The surface that the binder covers on this target, a histidine kinase from Bacillales, is made of strands, their neighbouring loops and the edge of a helix. It mixes hydrophobic side chains with polar and charged ones.

The target sequence is: MNVLIQNLLKVAKIDAKAISFDKEPGNLVDTTEEVLNRLQSMISDKNILIDWNAPREIVVIHDKLWMQEALLNLLKNAIEHSKPGGKIMIQAKNSPIYTELVIQDFGEGISAEELPHIFERFYKSSSSKKHGSTGIGLALVKAIIEAHHALITVESEKNAYTKFTIIFMKF

The starting design, a 64-residue minibinder, is: MSEEEYDAKFDELIDWLEENGLDPDEFFEKLRRILRQYRGYRRPRRVFRRFERRYRERRYRRRQ

This is the structural model for those sequences.
């Protein structure tokens, strides 16, 4: 089955509230590290340096498997758009009002023209077309994050960096 | 959240920023930019606006 069709079905189910999320207190650091372990061959094949900074434990109420699906899409994106030998910075930190998870690569970047559209369903960036990816993975990421009542934002500069920030509010 | 809980959480945030050497002006500006991209999230925006207003009031009094 086409990955595009699968991801579209997941987004549609989330929008229709047809998915019952199993949200429980869990260590976001473990959730993230398990995704990194799954991506180890991709990381190794491109000689990517992972710069991972987090305390040992950050407890966040989340559905572990669905959150891992979101993180998998974000990190695959970061790896695919990185240069061989490139760096990906991942930072998790806790404040009194939110937990923040940042994923930043220093690869191709996203143009100011494309940036407002990257989370739209059916959007295919010029970068996406080059790498053969469907371009729907970020729509799925947004759907999962919003279903957790969390926020995701992006900052990017073409040919310099892309930085995704996820905010889990403690209210 | 009660007014007392809200006030206590704000004080905790300001203390946390100071302990970690973080500039509150930059912190609130960054958060404002993030929240503007997600206009449909009324509760986080309302909480943020309340914290930002309280910070501005505290900053003004310290300058007196």
């Amino acid at each position: 089955m086409n990955v595009l069709i699968q991801n579209l079905l997941k987004v549609a189910k989330i929008d229709a509230k047809a998915i019952s999320f199993d949200k429980e207190p869990g260590n976001l650091v473990d959730t993230t590290e398990e995704v990194l372990n799954r991506l180890q061959s991709m990381i190794s094949d491109k000689n990517i340096l992972i710069d991972w900074n987090a305390p040992r434990e950050i407890v966040v109420i989340h559905d572990k498997l669905w959150m891992q699906e979101a993180l998998l899409n974000l990190l695959k994106n970061a790896i695919e758009h990185s240069k061989p030998g490139g760096k990906i910075m991942i930072q998790a930190k806790n404040s009194p009002i939110y937990t923040e998870l940042v994923i930043q690569d220093f690869g191709e970047g996203i143009s100011a023209e494309e940036l407002p559209h990257i989370f739209e369903r059916f959007y295919k960036s010029s970068s996406s077309k080059k790498h053969g990816s469907t371009g729907i993975g970020l729509a799925l990421v947004k759907a999962i994050i919003e279903a957790h009542h969390a926020l995701i934002t992006v900052e990017s500069e073409k040919n310099a960096y892309t930085k995704f920030t996820i905010i889990f509010m403690k209210f | 959240m009660s007014e007392e809980e809200y006030d206590a959480k704000f004080d905790e945030l300001i203390d946390w920023l100071e302990e970690n050497g973080l500039d509150p002006d930059e912190f609130f500006e960054k958060l404002r930019r993030i929240l503007r991209q997600y206009r449909g999230y009324r509760r986080p925006r309302r909480v943020f606006r309340r914290f930002e207003r309280r910070y501005r009031e505290r900053r003004y009094r310290r300058r007196q």

Nothing here rests on binding measurements, since every structure and outcome is computed. Each mutant is made from the best design so far, called the reference, and compared with it. All mutations are in the binder. The first reference is the starting design, which has no reliably modelled placement on the target.

What does L to Y at position 13, in the binder's first helix, do? Computed binding goes down. Neither the start nor the mutant has a reliable placement, so no contacts can explain the loss. The leucine stays.

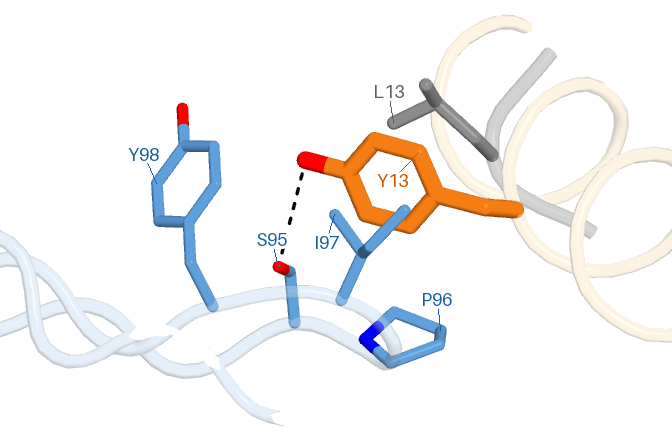
L to Y at position 13 near target S95, P96, I97 and Y98, with the old side chain gray, the new one orange and target residues blue, as in all close-ups. Throughout, dashed lines are the polar contacts of just the one model drawn; the discussion ignores those that don't recur across predictions.

What happens with E to A at position 12 together with P to S at position 44? Predicted binding is improved, and this mutant becomes the reference. The binder now has a defined placement: A12, in its first helix, rests against target P96, and S44, in its third, hydrogen-bonds to the backbone of target F171. Alanine may suit a nonpolar ring better than glutamate does, and serine can donate a hydrogen bond where proline cannot, but neither mutation can be credited alone.

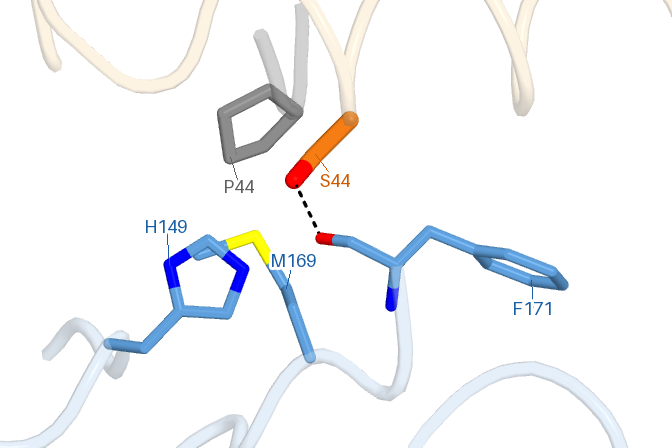
P to S at position 44, with target H149, M169 and F171.

How does L to G at position 13 fare alongside Y to F at position 41? The result is a large predicted loss. In the reference, L13 lies against target P96 and I97, while the binder's loop residue Y41 touches target H149 and M169 and hydrogen-bonds to the backbone of A150. The mutant has no dependable placement. It lacks both the leucine side chain and the tyrosine hydroxyl, and either could matter.

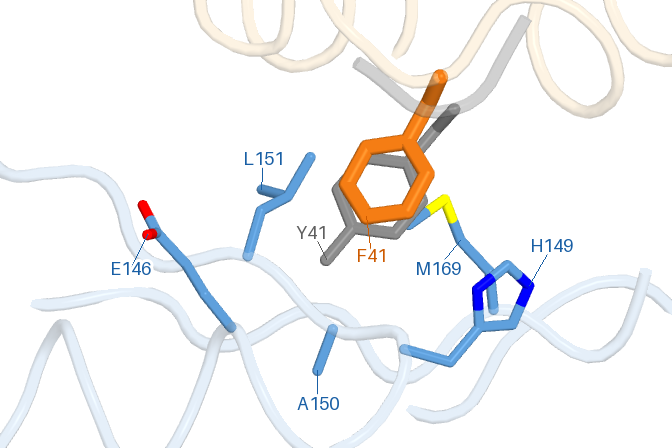
Y to F at position 41, with the mutant laid onto the earlier design's pose, near target E146, H149, A150, L151 and M169.

What about L to F at position 13 alone? Computed binding goes down sharply. Leucine's fit against target P96 and I97 gives way to an uncertain placement. Since tyrosine also fares worse here, the space probably suits a branched aliphatic side chain better than a ring.

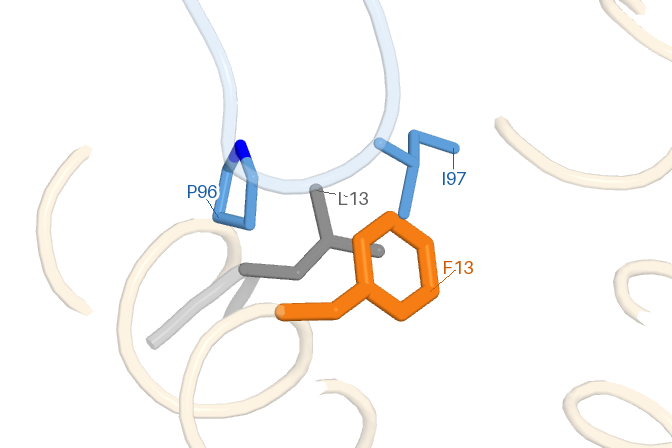
L to F at position 13, with target P96 and I97.

What follows from Y to R at position 6, in the first helix? Predicted binding is greatly reduced. Binder Y6 has no consistent contact with the target, yet the mutant no longer docks reliably. The contacts do not explain this, though an effect on the binder's own fold is possible.

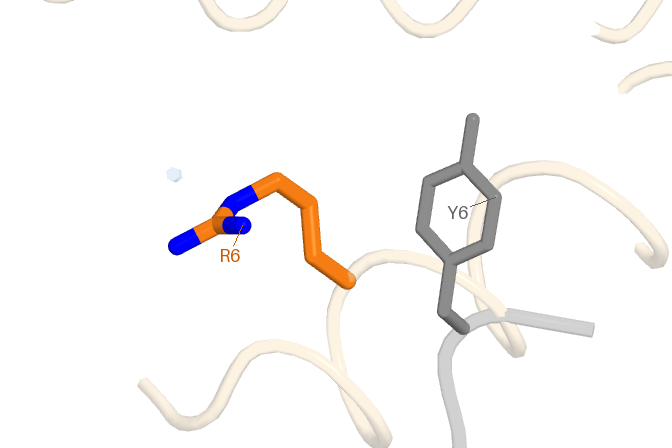
Y to R at position 6, with no target residue near enough to be drawn.

How does the design respond to L to Q at position 35, in the second helix? There is a predicted loss. The leucine only grazes target L151 and M169, but with glutamine the placement becomes uncertain. A polar amide may sit poorly in these hydrophobic surroundings.

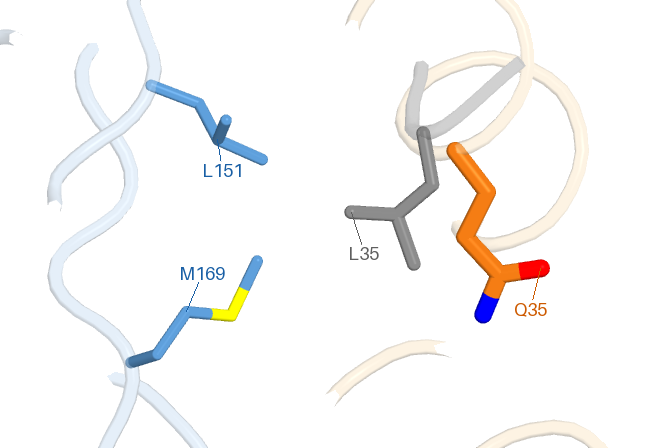
L to Q at position 35, with target L151 and M169.

What does K to R at position 30, in the same helix, bring? Computed binding goes up, making this the new reference. Both side chains form a salt bridge with target E100, and arginine also comes near the like charge of target K163. Its broad guanidinium group may pair better with the glutamate, although the contacts alone do not establish why it is preferred.

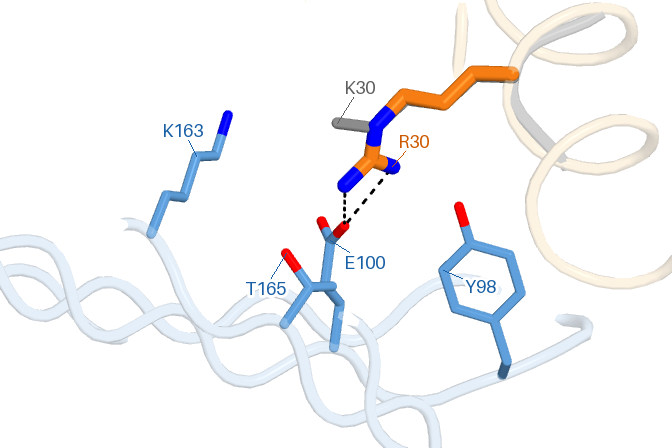
K to R at position 30, with target Y98, E100, K163 and T165.

What is the effect of F to L at position 27? Predicted binding is reduced by a wide margin. From the binder's second helix, F27 presses against target I97 and Y98, whereas the mutant cannot be placed with confidence. Leucine is also hydrophobic, so the ring's size or flat shape seems to matter.

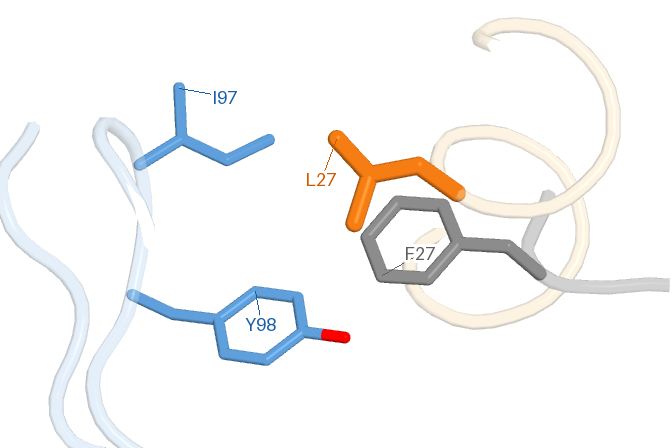
F to L at position 27, with target I97 and Y98.

How do A to I at position 12 and F to W at position 51 work together? They give a predicted loss. Binder position 12 still meets target P96, and position 51, in the third helix, still meets target I97 and F171. Elsewhere, binder K9 shifts from target F171 to I97 and the backbone of K170, and binder R30 gains a hydrogen bond to target Y98. Binder M1 leaves target F171, and binder W16 loses its hydrogen bond to the backbone of target N94. The added bulk may nudge the first helix, but either mutation could be responsible.

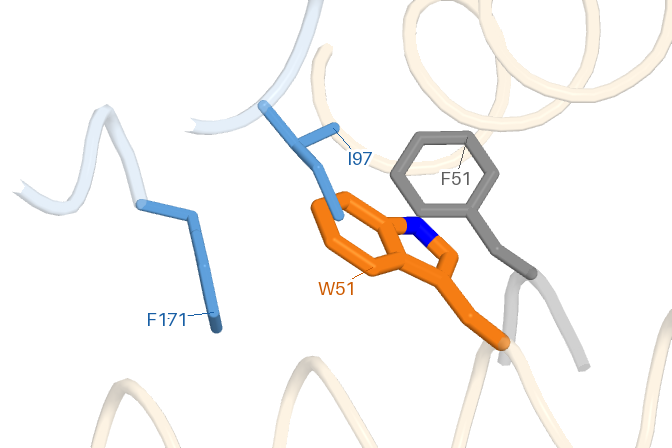
F to W at position 51, with target I97 and F171.

What comes of F to M at position 48, in the third helix? Computed binding goes down. Phenylalanine touches target I97, M169 and F171, while methionine misses M169. Binder Y41 picks up target L151, but binder W16 loses touch with target N94. A slender chain probably fills this space less well than a ring.

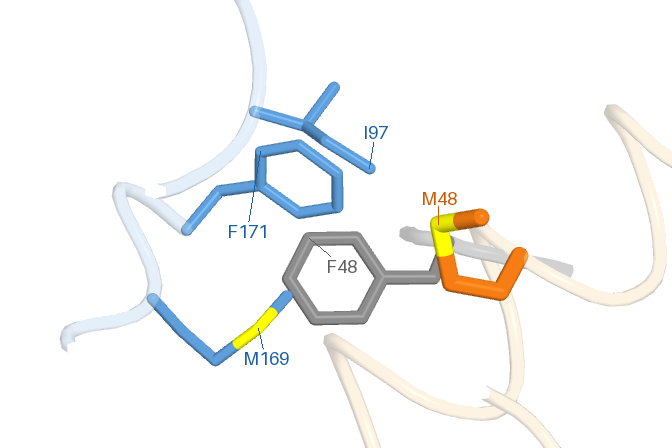
F to M at position 48, with target I97, M169 and F171.

What comes of F to Y at position 48? Predicted binding is improved, and the tyrosine is carried into the reference. It keeps the ring's contacts with target I97, M169 and F171 and adds hydrogen bonds to the backbone of target I97 and K170. The likely advantage is a hydroxyl that finds polar partners without sacrificing hydrophobic contact.

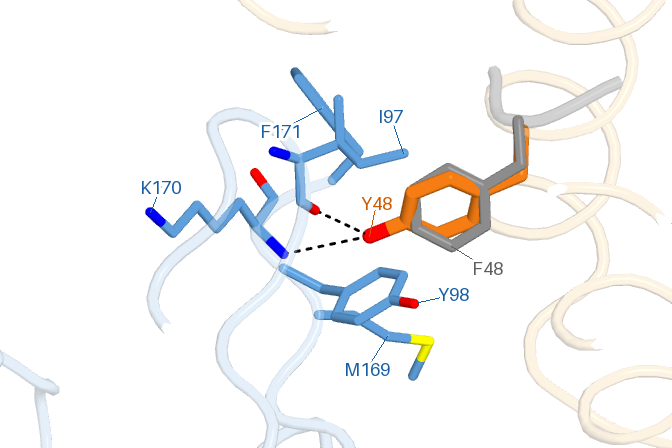
F to Y at position 48, with target I97, Y98, M169, K170 and F171.

What happens when L to N at position 31 is combined with Y to K at position 41? Computed binding goes down steeply. In the reference, binder L31 in the second helix leans on target Y98, and binder Y41 engages target H149, M169 and the backbone of A150. The mutant has no trustworthy placement. Both mutations make nonpolar contact surface more polar, and their effects cannot be separated.

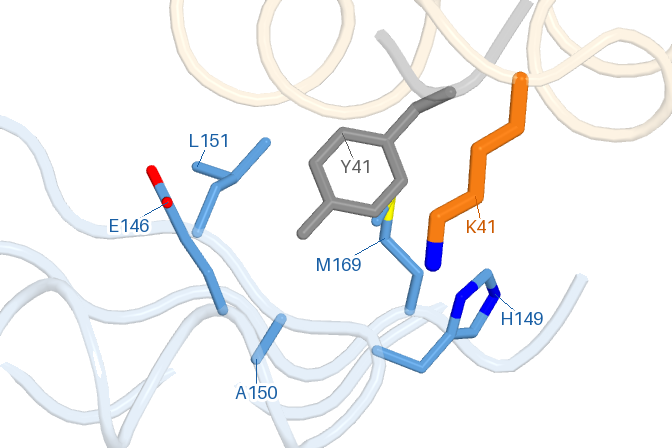
Y to K at position 41, with the mutant laid onto the earlier design's pose, near target E146, H149, A150, L151 and M169.

How does Y to W at position 38 fare with F to Y at position 51? A large predicted loss results. The binder's loop residue Y38 touches target E146 and L151 and hydrogen-bonds to E146 and the backbone of I152. Tryptophan drops those bonds and lies against target H149, L151 and M169. Binder Y51 keeps target F171 but loses I97. Binder R30 bonds to target Y98 and moves away from K163, while binder W16 leaves target K93 and binder Y41 loses its bond to target A150. The disturbance is widespread and cannot be assigned to one mutation.

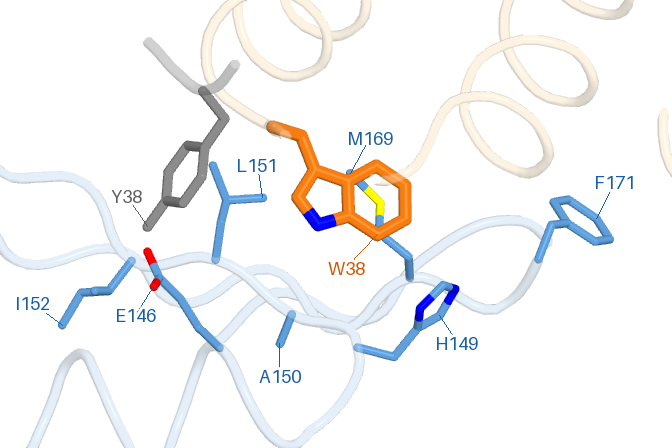
Y to W at position 38, with target E146, H149, A150, L151, I152, M169 and F171.

What does Y to M at position 38 do? It brings a predicted gain and becomes the reference. Methionine gives up the tyrosine's contacts, including its hydrogen bonds, and settles against target M169. In the binder's second helix, F27 gains target S95, and I34 reaches target Y98 as L31 leaves it. Those hydrogen bonds are evidently dispensable, and a flexible side chain may let the helix seat better.

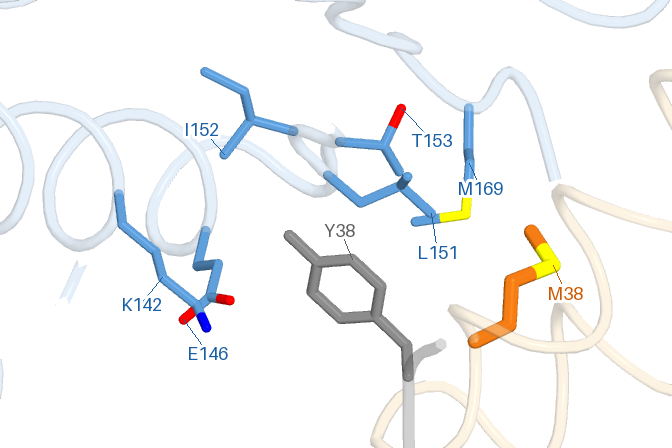
Y to M at position 38, with target K142, E146, L151, I152, T153 and M169.

What about L to Y at position 22, in a binder loop? Predicted binding is strongly reduced. Either side chain only brushes target K93, but in the mutant binder A12 parts from target P96 and binder F27 from target S95. The effect looks indirect, perhaps through a shift of the helices flanking the loop.

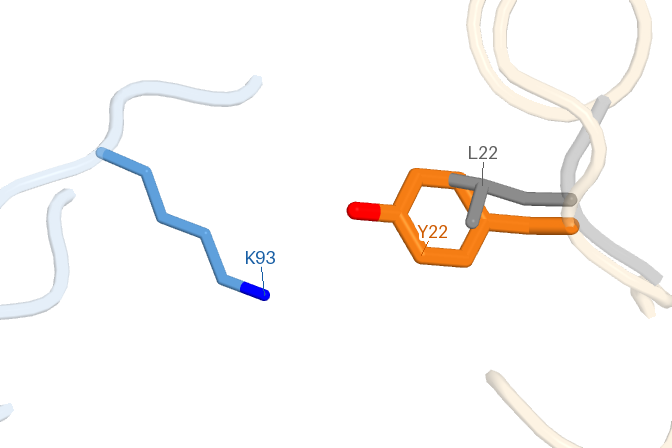
L to Y at position 22, with the old binder laid onto the new pose, near target K93.

How does the design take K to Y at position 9, in the first helix? Computed binding goes down a long way. The lysine lies along target F171, presumably using its hydrocarbon stem, while the tyrosine mutant has no clear placement. A rigid ring may not fit where a flexible chain does.

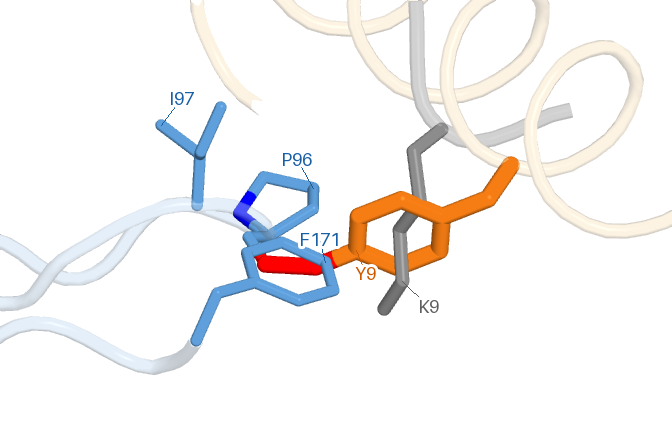
K to Y at position 9, with target P96, I97 and F171.

What do L to G at position 13 and Q to K at position 37 do together? They cause a large predicted loss. In the reference, binder L13 contacts target P96 and I97, and binder Q37, in the second helix, contacts target T153. The mutant cannot be docked reliably. Glycine removes a side chain and tends to weaken helices, but it is never tested alone, so the lysine may contribute.

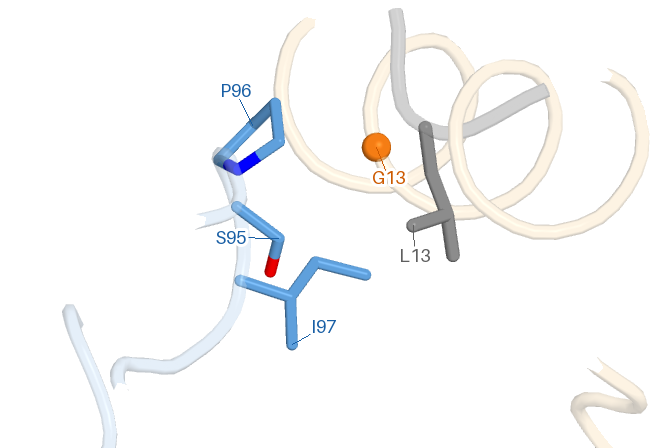
L to G at position 13, with target S95, P96 and I97.

The best design overall is the reference carrying A12, R30, M38, S44 and Y48. Its predicted binding is greatly improved over the start, and its interface is modelled with confidence.

Its sequence is: MSEEEYDAKFDALIDWLEENGLDPDEFFERLRRILRQMRGYRRSRRVYRRFERRYRERRYRRRQ

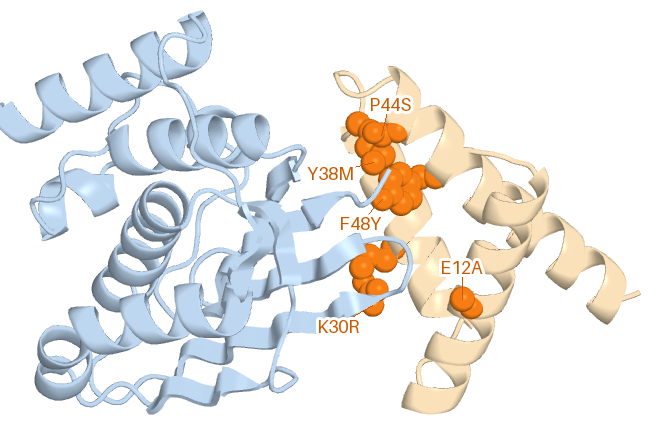
The whole final complex, with the target pale blue, the binder pale orange and side chains that differ from the start as orange spheres.

For this target, the predictions favor close hydrophobic cover of P96, I97, Y98, M169 and F171. The binder supplies this with a branched leucine at 13, an aromatic ring at 27, a flexible methionine at 38 and a tyrosine at 48 that also bonds to the target backbone. Binder K9, A12, W16, I34, V47 and F51 extend the cover, though of these only position 9 is tested alone.

Around that patch, the predictions favor arginine at binder position 30, opposite target E100. Binder Y41 bonds to the backbone of target E146 and A150, and binder S44 to target H149 and the backbone of F171, though their separate contributions are unknown.

The predictions argue against aromatic rings at binder positions 9, 13 and 22, against trading the rings at 27 and 48 for slimmer chains, and against a polar amide at 35. They also favor keeping binder Y6, L22 and L35, which matter to computed binding despite having little or no contact with the target.